The target is a LuxR C-terminal-related transcriptional regulator from Thauera.

Target sequence: MPIRVFLISDFRLLAHGIETLLDQHAPRFARAGRADTLDGAVEAVLAARADLVLLDLDTAPARTIATVGALHAAAPQLPVLLLTRLADSALQDQAVIAGARGVIDAATAPELFLAALDKVVAGQIWLDRAATGRIFVEFSRHSSGAHDDPVAARLAQLTEREQDIVICLLRHSDDAGKALARRLNISESTLRNHLTSIYGKFGVSNRSGLLAFAFHNRLSERLGPLHGAERHPPSARLSIATPG

Starting binder, a 70-residue minibinder: SAQAIRDRQVMTVFDVVEQIFPERDLKEPAEEALAEVMEKFFKHLIRTSKNEKIRERSRELLAELRELTA

Co-folded model of the target and the binder:
């Protein structure tokens, strides 16, 4: 059975090119219909009984996102794939959160474009790695109330173990690395590996930089209690450390 | 309603998570923080969402995340 594609685009040359490409790959693909405008587009798509919607509306981003939302509400199983000529990650992210199954750059090679259609109809999302991470982190940040607080955003990137290490470092800021490793019941090489990751997430180069950042931003007030024991040689559950 | 819209957004974000799982090695140090944010998010939804479908999917995704990071 062909993949029936409905195209929404006001860019007539691009739309003709896409339709020609679909025709050239019959019977794998077939045209379900086309709309030049968003007016009545949801009704037209549903009437066409398409398997996939391609939505190319770079000139009306807010209306495009609203149309994605309306299609998703009306037909949750109908994938909508956004075509764009703009490098605007915020628009792309909003469209995916509204229900789009992916974003294709309009300059994409024809073979990769057709592969994206196949993947999306098969139930996959067509997004690059940076977009998937960005969308998840920003959405989860809004549920925590941290979206206007860049310090909270960096804290959200820390693992539970990394949070414990930062808390311990703040409480015992005069301790050498060997003493900190002993408190945390891990090897010095394991601690060093964690610290390297922590420094990268805070955009600092060393312990002095982290401590300065932490005191300036009152980081200890934002961190919770330790997840693992640290008061004396612990019998409690600690993260498993692998010697480096 | 606003709640229905938010619930649909959460369900879409779950689909983004399902792309992340095969595309990333969540055991890698660079991915540890993403995995922890995911775990906190799923735990939060399990505890607080009034939508049973969201709670069920959160439990399923949390279990899969833990297998992938074990």
């Amino acid at each position: 059975m062909p993949i029936r594609v409905f195209l929404i685009s006001d860019f007539r040359l691009l739309a003709h090119g896409i339709e020609t490409l679909l025709d050239q790959h019959a019977p794998r693909f077939a045209r379900a219909g086309r709309a030049d405008t968003l007016d009545g587009a949801v009704e037209a798509v549903l009437a066409a009984r398409a398997d996939l919607v391609l939505l190319d509306l770079d000139t009306a981003p807010a209306r495009t996102i609203a149309t994605v939302g309306a299609l998703h509400a009306a037909a949750p199983q109908l994938p909508v794939l956004l075509l764009t000529r703009l490098a605007d990650s915020a628009l792309q992210d909003q469209a995916v959160i509204a229900g789009a199954r992916g974003v294709i750059d309009a300059a994409t090679a024809p073979e990769l474009f057709l592969a994206a259609l196949d993947k999306v109809v098969a139930g996959q999302i067509w997004l690059d790695r940076a977009a998937t991470g960005r969308i998840f982190v920003e959405f989860s940040r809004h549920s925590s109330g941290a979206h206007d607080d860049p310090v909270a955003a960096r804290l959200a990137q820390l693992t539970e173990r990394e949070q414990d290490i930062v808390i311990c470092l703040l409480r015992h800021s005069d301790d050498a690395g060997k003493a900190l490793a002993r408190r945390l019941n891990i090897s010095e090489s394991t601690l060093r590996n964690h610290l390297t990751s922590i420094y990268g997430k805070f955009g600092v180069s060393n312990r002095s930089g982290l401590l300065a950042f932490a005191f300036h931003n009152r980081l200890s007030e934002r961190l919770g209690p330790l997840h693992g024991a640290e008061r004396h040689p612990p019998s409690a559950r600690l993260s498993i450390a692998t010697p480096g | 309603s606003a709640q229905a819209i938010r619930d649909r957004q959460v369900m879409t974000v779950f689909d983004v998570v399902e792309q992340i799982f095969p595309e990333r090695d969540l055991k890698e140090p660079a991915e540890e923080a993403l995995a922890e944010v995911m775990e906190k998010f799923f735990k939060h939804l399990i505890r607080t969402s009034k939508n049973e479908k969201i709670r069920e999917r959160s439990r399923e995704l949390l279990a899969e995340l833990r297998e992938l990071t074990a």

Every structure and every effect on binding described here came from computation, not from experiment.

The first round made the swap V37Q in the binder's second helix, and the design ranked far better. Valine had only rested against the target's F136. Glutamine kept that contact, reached V137, and hydrogen-bonded to the V137 backbone and to S140. A longer side chain with a polar tip probably suited this spot, where a nonpolar patch meets polar groups. Elsewhere, binder R6 gained a salt bridge with target D148. This design became the baseline.

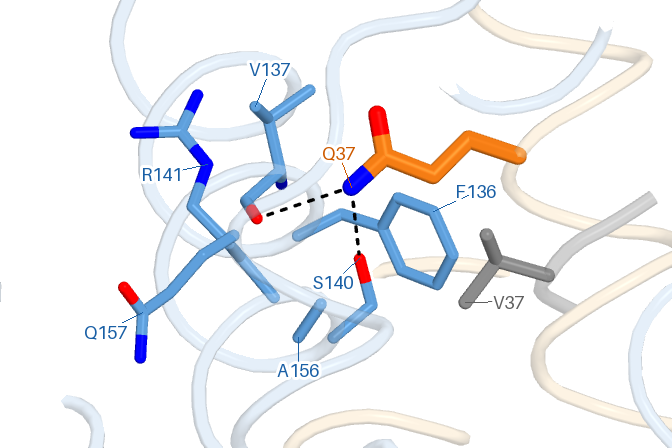
V37Q, with the old side chain in gray, the new one in orange, and target residues including F136, V137 and S140 in blue. In every panel, a dashed line is a polar contact in that particular model; the discussion ignores those that don't recur across predictions.

Next came R6E, in the first helix, and predicted affinity was much lower. Arginine had lain against the target's H147 and paired with D148, whereas glutamate found no steady partner. The swap gave up those contacts for nothing in return, and its negative charge may have been unwelcome near D148. The baseline kept R6.

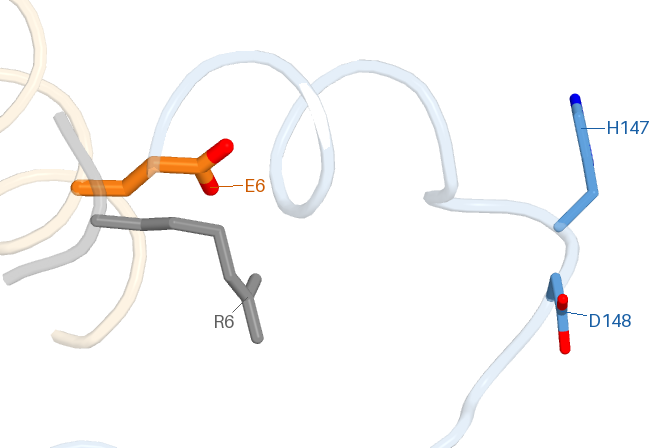
R6E beside target residues H147 and D148.

M38Y, in the second helix, gave a far poorer predicted binder. Methionine had packed against the target's F136, but the variant could not be placed on the target with confidence. One possibility is that a flexible side chain fitted beside F136 where a rigid, polar-tipped ring could not. The swap was dropped.

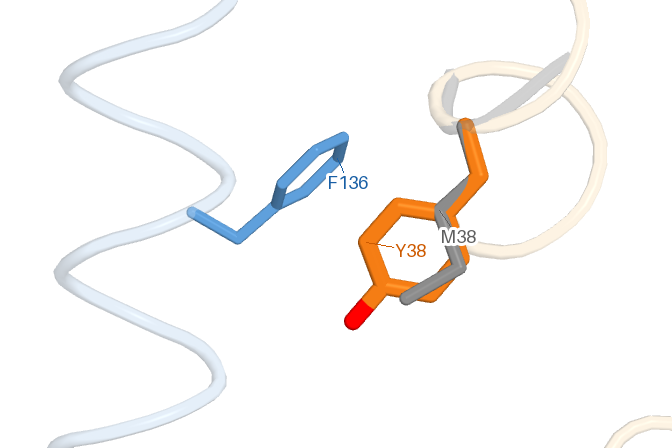
M38Y near target F136, with the variant laid onto the earlier design's pose.

The following round paired R8Q with M38H, and the design ranked far worse. In the baseline, R8 of the first helix touched the target's H72 and A73, while M38 met F136. Again no reliable binding arrangement emerged. Both designs with a ring at position 38 had now fared badly, which cast suspicion there, although R8Q could have contributed. Neither swap was kept.

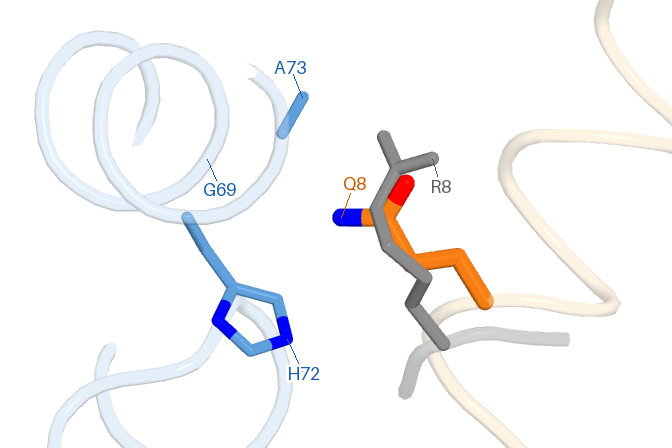
R8Q with target residues G69, H72 and A73.

V10M, Q19L, I20Y and H44N, made together, were expected to hurt considerably. In the first helix, M10 still touched the target's F139, and Y20 met T132 and G133. L19 lay against I125, giving up glutamine's contact with T132 and its hydrogen bond to the L127 backbone. In the second helix, N44 lost histidine's hold on S144. The binder also shifted, drawing its Q37 away from F136 and V137. The lost hydrogen bonds may have mattered, but no single swap could be blamed, and the baseline stood.

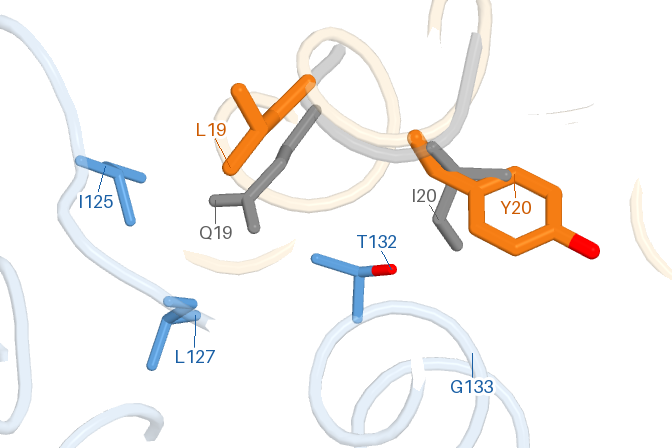
Q19L and I20Y among target I125, L127, T132 and G133, with the old binder laid onto the new pose.

With R8M, V10L, E23Y and F41K, predicted affinity was far lower, and the set was discarded. The variant had no trustworthy pose, so only the old contacts offered clues. Binder R8 had met H72 and A73, V10 had met F139, and E23 had just grazed R129. F41, in the second helix, had covered the target's F136, F139 and S140. Putting a charge against that aromatic patch was a plausible cause, though it was not tested alone.

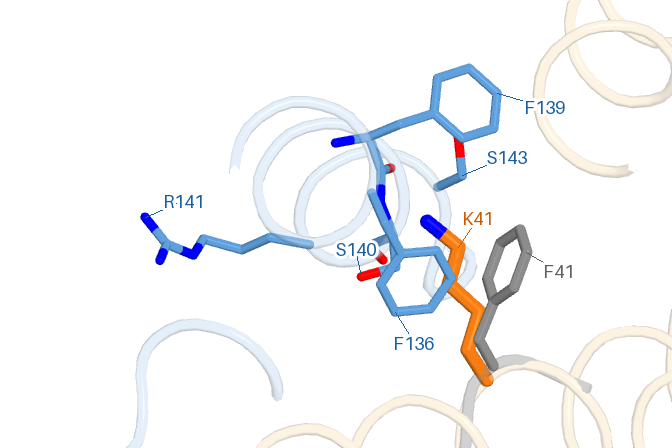
F41K near target F136, F139 and S140, with the variant laid onto the earlier design's pose.

The next round combined R6F, T12I, H44F and E52K, and produced a better predicted binder. F6 gave up arginine's salt bridge but settled against the target's F139 and S143, and against I240, A241 and P243 in its C-terminal tail. Position 6 therefore did not need a positive charge, and broad nonpolar packing seemed a workable replacement. F44 traded histidine's hydrogen bond to the S144 backbone for packing along S143, S144 and H147. I12 met V96, as threonine had, but with a greasier side chain. Position 52, in the third helix, had no steady target contact before or after, and binder R8 lost touch with H72 and A73. The credit could not be divided, and all four swaps entered the baseline.

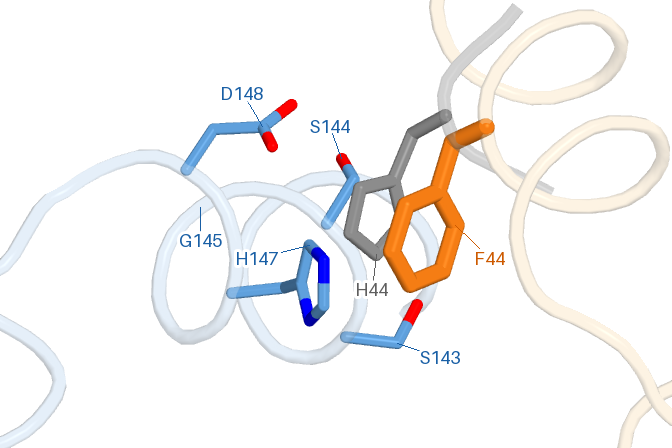
H44F with the target stretch that includes S143, S144 and H147.

R24E with F41Y ranked much worse. In the loop after the first helix, E24 formed a salt bridge with the target's R129, replacing arginine's hydrogen bond to that residue's backbone. Y41 retained phenylalanine's contacts, reached S144 and hydrogen-bonded to S143. Each looked attractive locally, but the pose moved, binder Q19 let go of L127 and T132, and Q37 left F136. The new polar contacts may have come at the expense of the overall fit, and neither swap was carried forward.

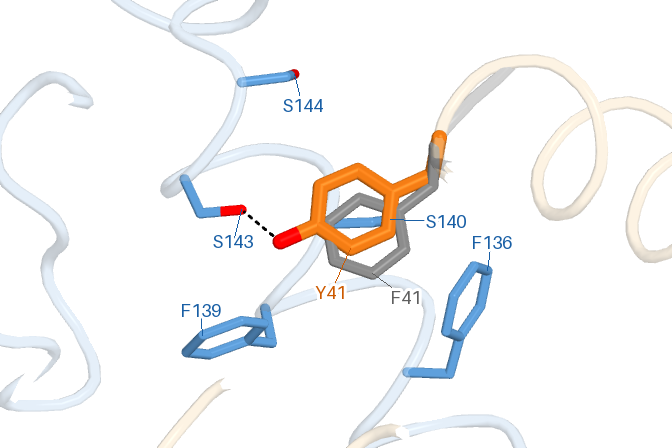
F41Y with target F136, F139, S140, S143 and S144, the old binder laid onto the new pose.

D15F, M38T, F41I and F44R came next, and the result was a much poorer predicted binder. D15, in the first helix, had formed a salt bridge with the target's R101 and touched I125. The other swaps altered the face of the second helix that covered the target from F136 to H147. No dependable pose remained, perhaps because a charge pair and much of the packing were disturbed at once. The baseline was unchanged.

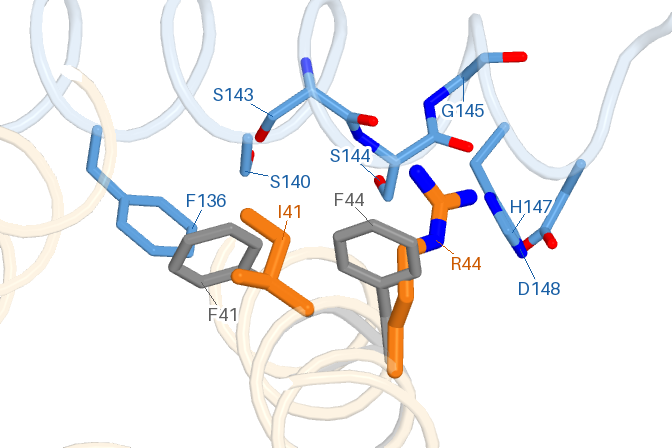
F41I and F44R near target F136, S140, S143, S144 and H147, with the variant laid onto the earlier design's pose.

Two swaps in the first helix, V17A and E23Q, were together expected to help. Alanine still touched the target's F136. E23 had hydrogen-bonded to R129 through its own backbone, whereas Q23 packed against R129 and T132 and hydrogen-bonded to T132 and the L127 backbone. Unlike glutamate, glutamine can donate hydrogen bonds from its side chain, which may explain the fit. Binder Q19 gave up its own bond to L127. The smaller A17 may also have let the helix sit closer, since binder V16 now reached I135 and I20 reached F136, though L34 and Q37 lost their packing on F136. Neither swap was tested alone, and the pair became part of the baseline.

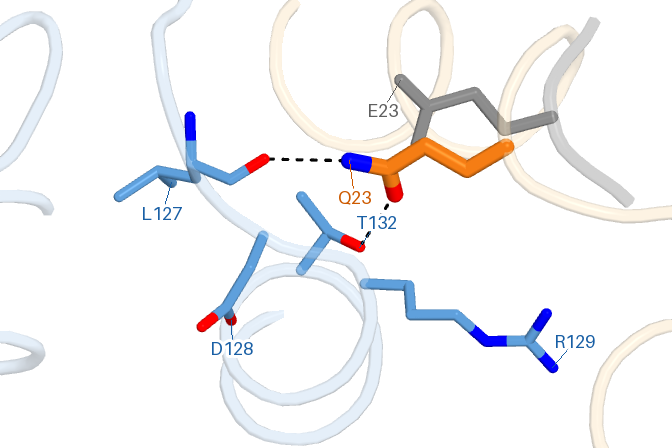
E23Q with target residues L127, D128, R129 and T132.

Predicted affinity dropped sharply with V16F, L34F, F42A and F44Y, and none was retained. Binder V16 had fitted against the target's T132 and I135. In the second helix, L34 had only brushed F136 and V137, F42 had packed against F136, and F44 had lain along S143, S144 and H147. The variant's placement was too uncertain to interpret. Crowding at position 16 and a gap at position 42 were both possible explanations.

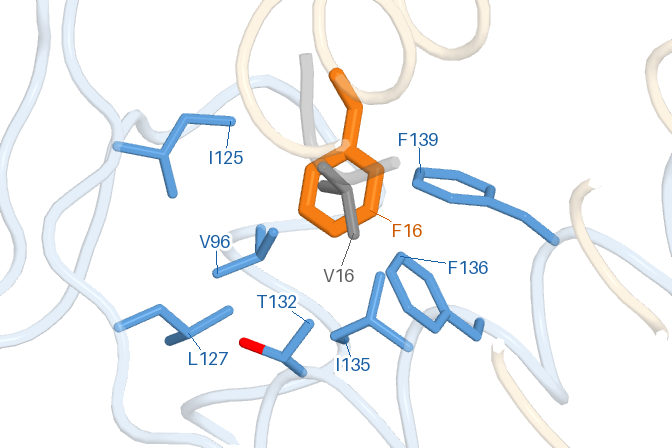
V16F among target residues including T132, I135 and F136.

Q9W, in the first helix, ranked far worse and was set aside. Glutamine had packed against the target's I97, F139 and I240 while hydrogen-bonding to the backbone of S239 and A241. Tryptophan kept only I97 and F139. The pose shifted, and binder Q3, I5 and F6 lost their respective contacts with P243, A241 and I240. Glutamine's amide appeared to help hold the target's tail against the binder.

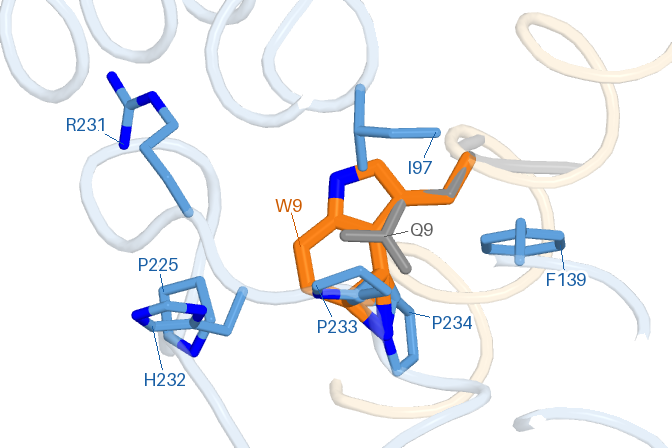
Q9W near target I97 and F139, with the old binder laid onto the new pose.

Q19W, further along the same helix, was expected to hurt substantially. Glutamine had touched the target's T132, and tryptophan added Q124 and I125. Its neighbours in the binder lost ground, however: D15 no longer packed against R101, V16 left I135, and Q23 lost its bond to the L127 backbone. The large ring probably gained its contacts by disturbing more useful ones, and Q19 stayed.

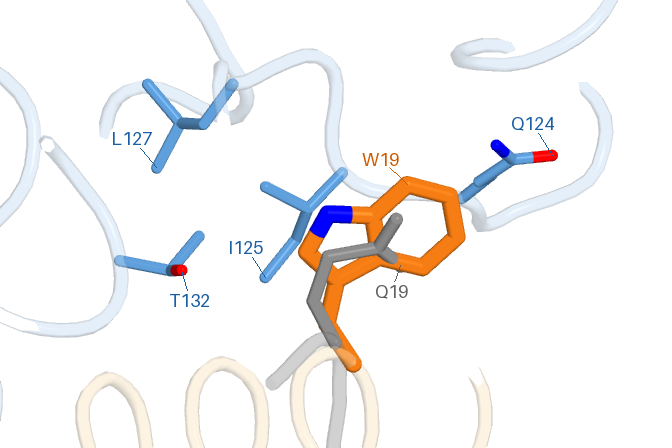
Q19W with target residues Q124, I125, L127 and T132.

The swap Q9L made a far poorer predicted binder. Like tryptophan, leucine still met the target's I97 and F139 but made no hydrogen bonds to S239 or A241, and binder Q3, I5 and F6 lost the same tail contacts. Because leucine is close to glutamine in size, the missing amide explained both results better than bulk did. The baseline kept Q9.

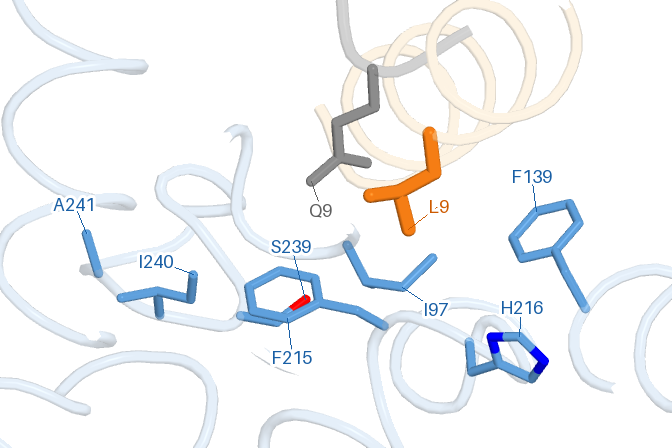
Q9L with target residues including I97, F139, S239, I240 and A241.

After F6Y, predicted affinity was about the same. Tyrosine preserved phenylalanine's packing against the target's F139, S143, I240, A241 and P243, and added a hydrogen bond to S143. The ring seemed to be what counted, with the new bond perhaps only repaying the cost of taking a hydroxyl out of water. F6 remained in the baseline.

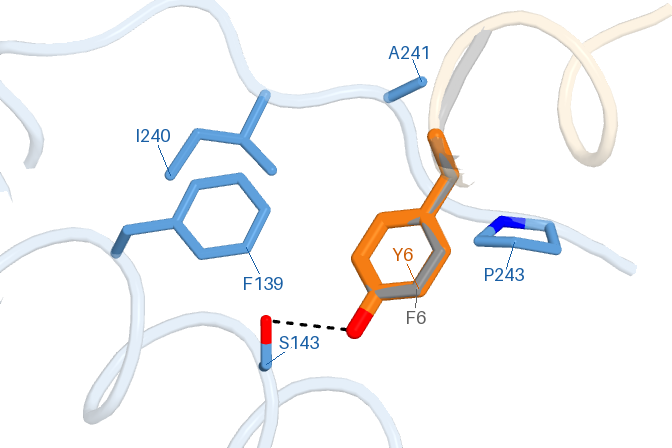
F6Y with target residues F139, S143, I240, A241 and P243.

I20F and E31F together ranked much worse. Binder I20 had bridged the target's T132 and F136, but F20 met T132 and R129 instead, and nearby Q23 lost its hydrogen bonds and its packing against R129. In the second helix, F31 made no steady contact where glutamate had paired with R129, although binder E28 took up a salt bridge there. Either the displacement of Q23 or the loss of E31 could have been costly, and both swaps were dropped.

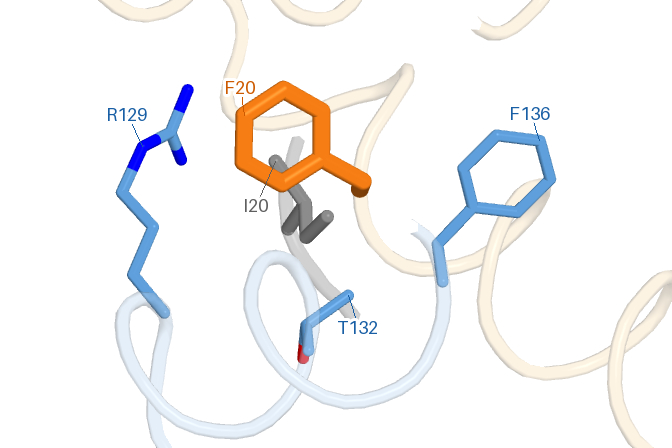
I20F with target residues R129, T132 and F136.

I20L with F41T was also expected to hurt greatly, leaving the baseline as it was. L20 kept the target's T132 but no longer reached F136. T41 hydrogen-bonded to S140 yet lost phenylalanine's packing against F136 and F139. Both swaps thus uncovered the aromatic patch, the likeliest reason for the result. Binder Q3, I5 and F6 also lost contacts with the target's tail, suggesting that this grip was easily disturbed even with Q9 present.

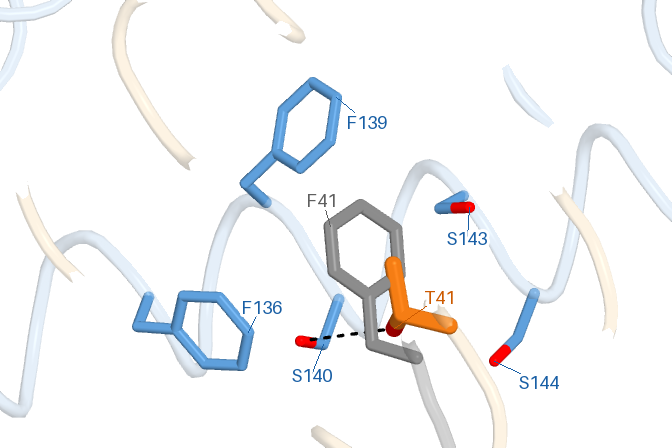
F41T with target residues including F136, F139 and S140.

F6D, Q9V, I20R and F42Y gave a far poorer predicted binder and were not adopted. No convincing pose was found. Binder F6 and Q9 had held the target's F139 and tail, while I20 and F42 had packed against F136. Introducing charges at nonpolar contacts and removing the Q9 amide were all plausible liabilities, but their effects could not be separated.

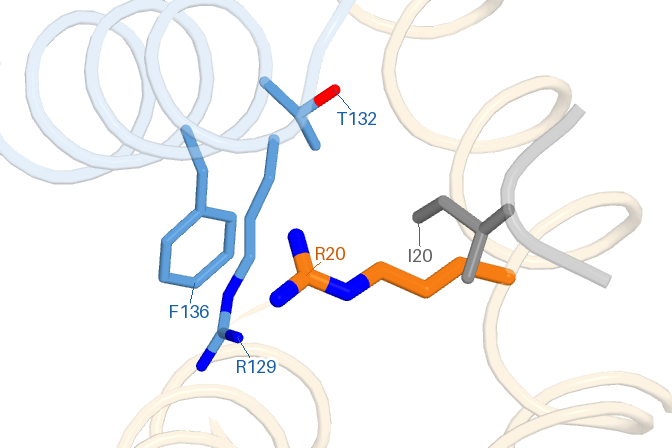
I20R with target residues R129, T132 and F136.

The best design overall carried R6F, T12I, V17A, E23Q, V37Q, H44F and E52K. It ranked far better than the start, and its interface was modelled with confidence.

Final sequence: SAQAIFDRQVMIVFDVAEQIFPQRDLKEPAEEALAEQMEKFFKFLIRTSKNKKIRERSRELLAELRELTA

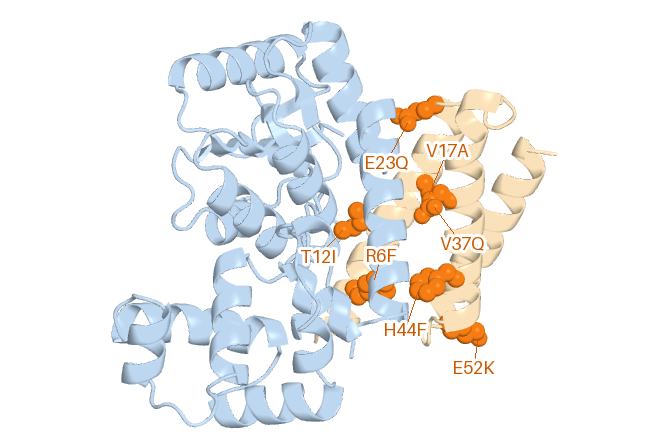
The whole final complex, with the target in pale blue, the binder in pale orange, and the side chains that differ from the start as orange spheres.

For this target, the predictions favor nonpolar cover over the helix bearing T132, I135, F136 and F139. The binder's first helix supplied it through V10, V13, V16, A17 and I20, and the second through M38, F41 and F42, with F44 extending toward H147 and I12 meeting V96. Position 6 suited an aromatic ring, phenylalanine or tyrosine, between F139 and the target's tail.

Around that core, the predictions favor well-placed glutamines: Q9 for the backbone of S239 and A241, Q37 for S140, and Q23 for L127 and T132. The evidence for the first two came from single swaps, while Q23 arrived with A17. Binder D15 and E31 provided acidic partners for the target's R101 and R129, though neither was tested alone.

The clearest things to avoid were an acid at position 6, a hydrophobic replacement for Q9, tryptophan at 19 and tyrosine at 38. Every design that changed I20 or F41 also ranked far worse, although always with other swaps present. Throughout, an extra contact was no guarantee of higher predicted affinity, especially when neighbouring residues lost theirs.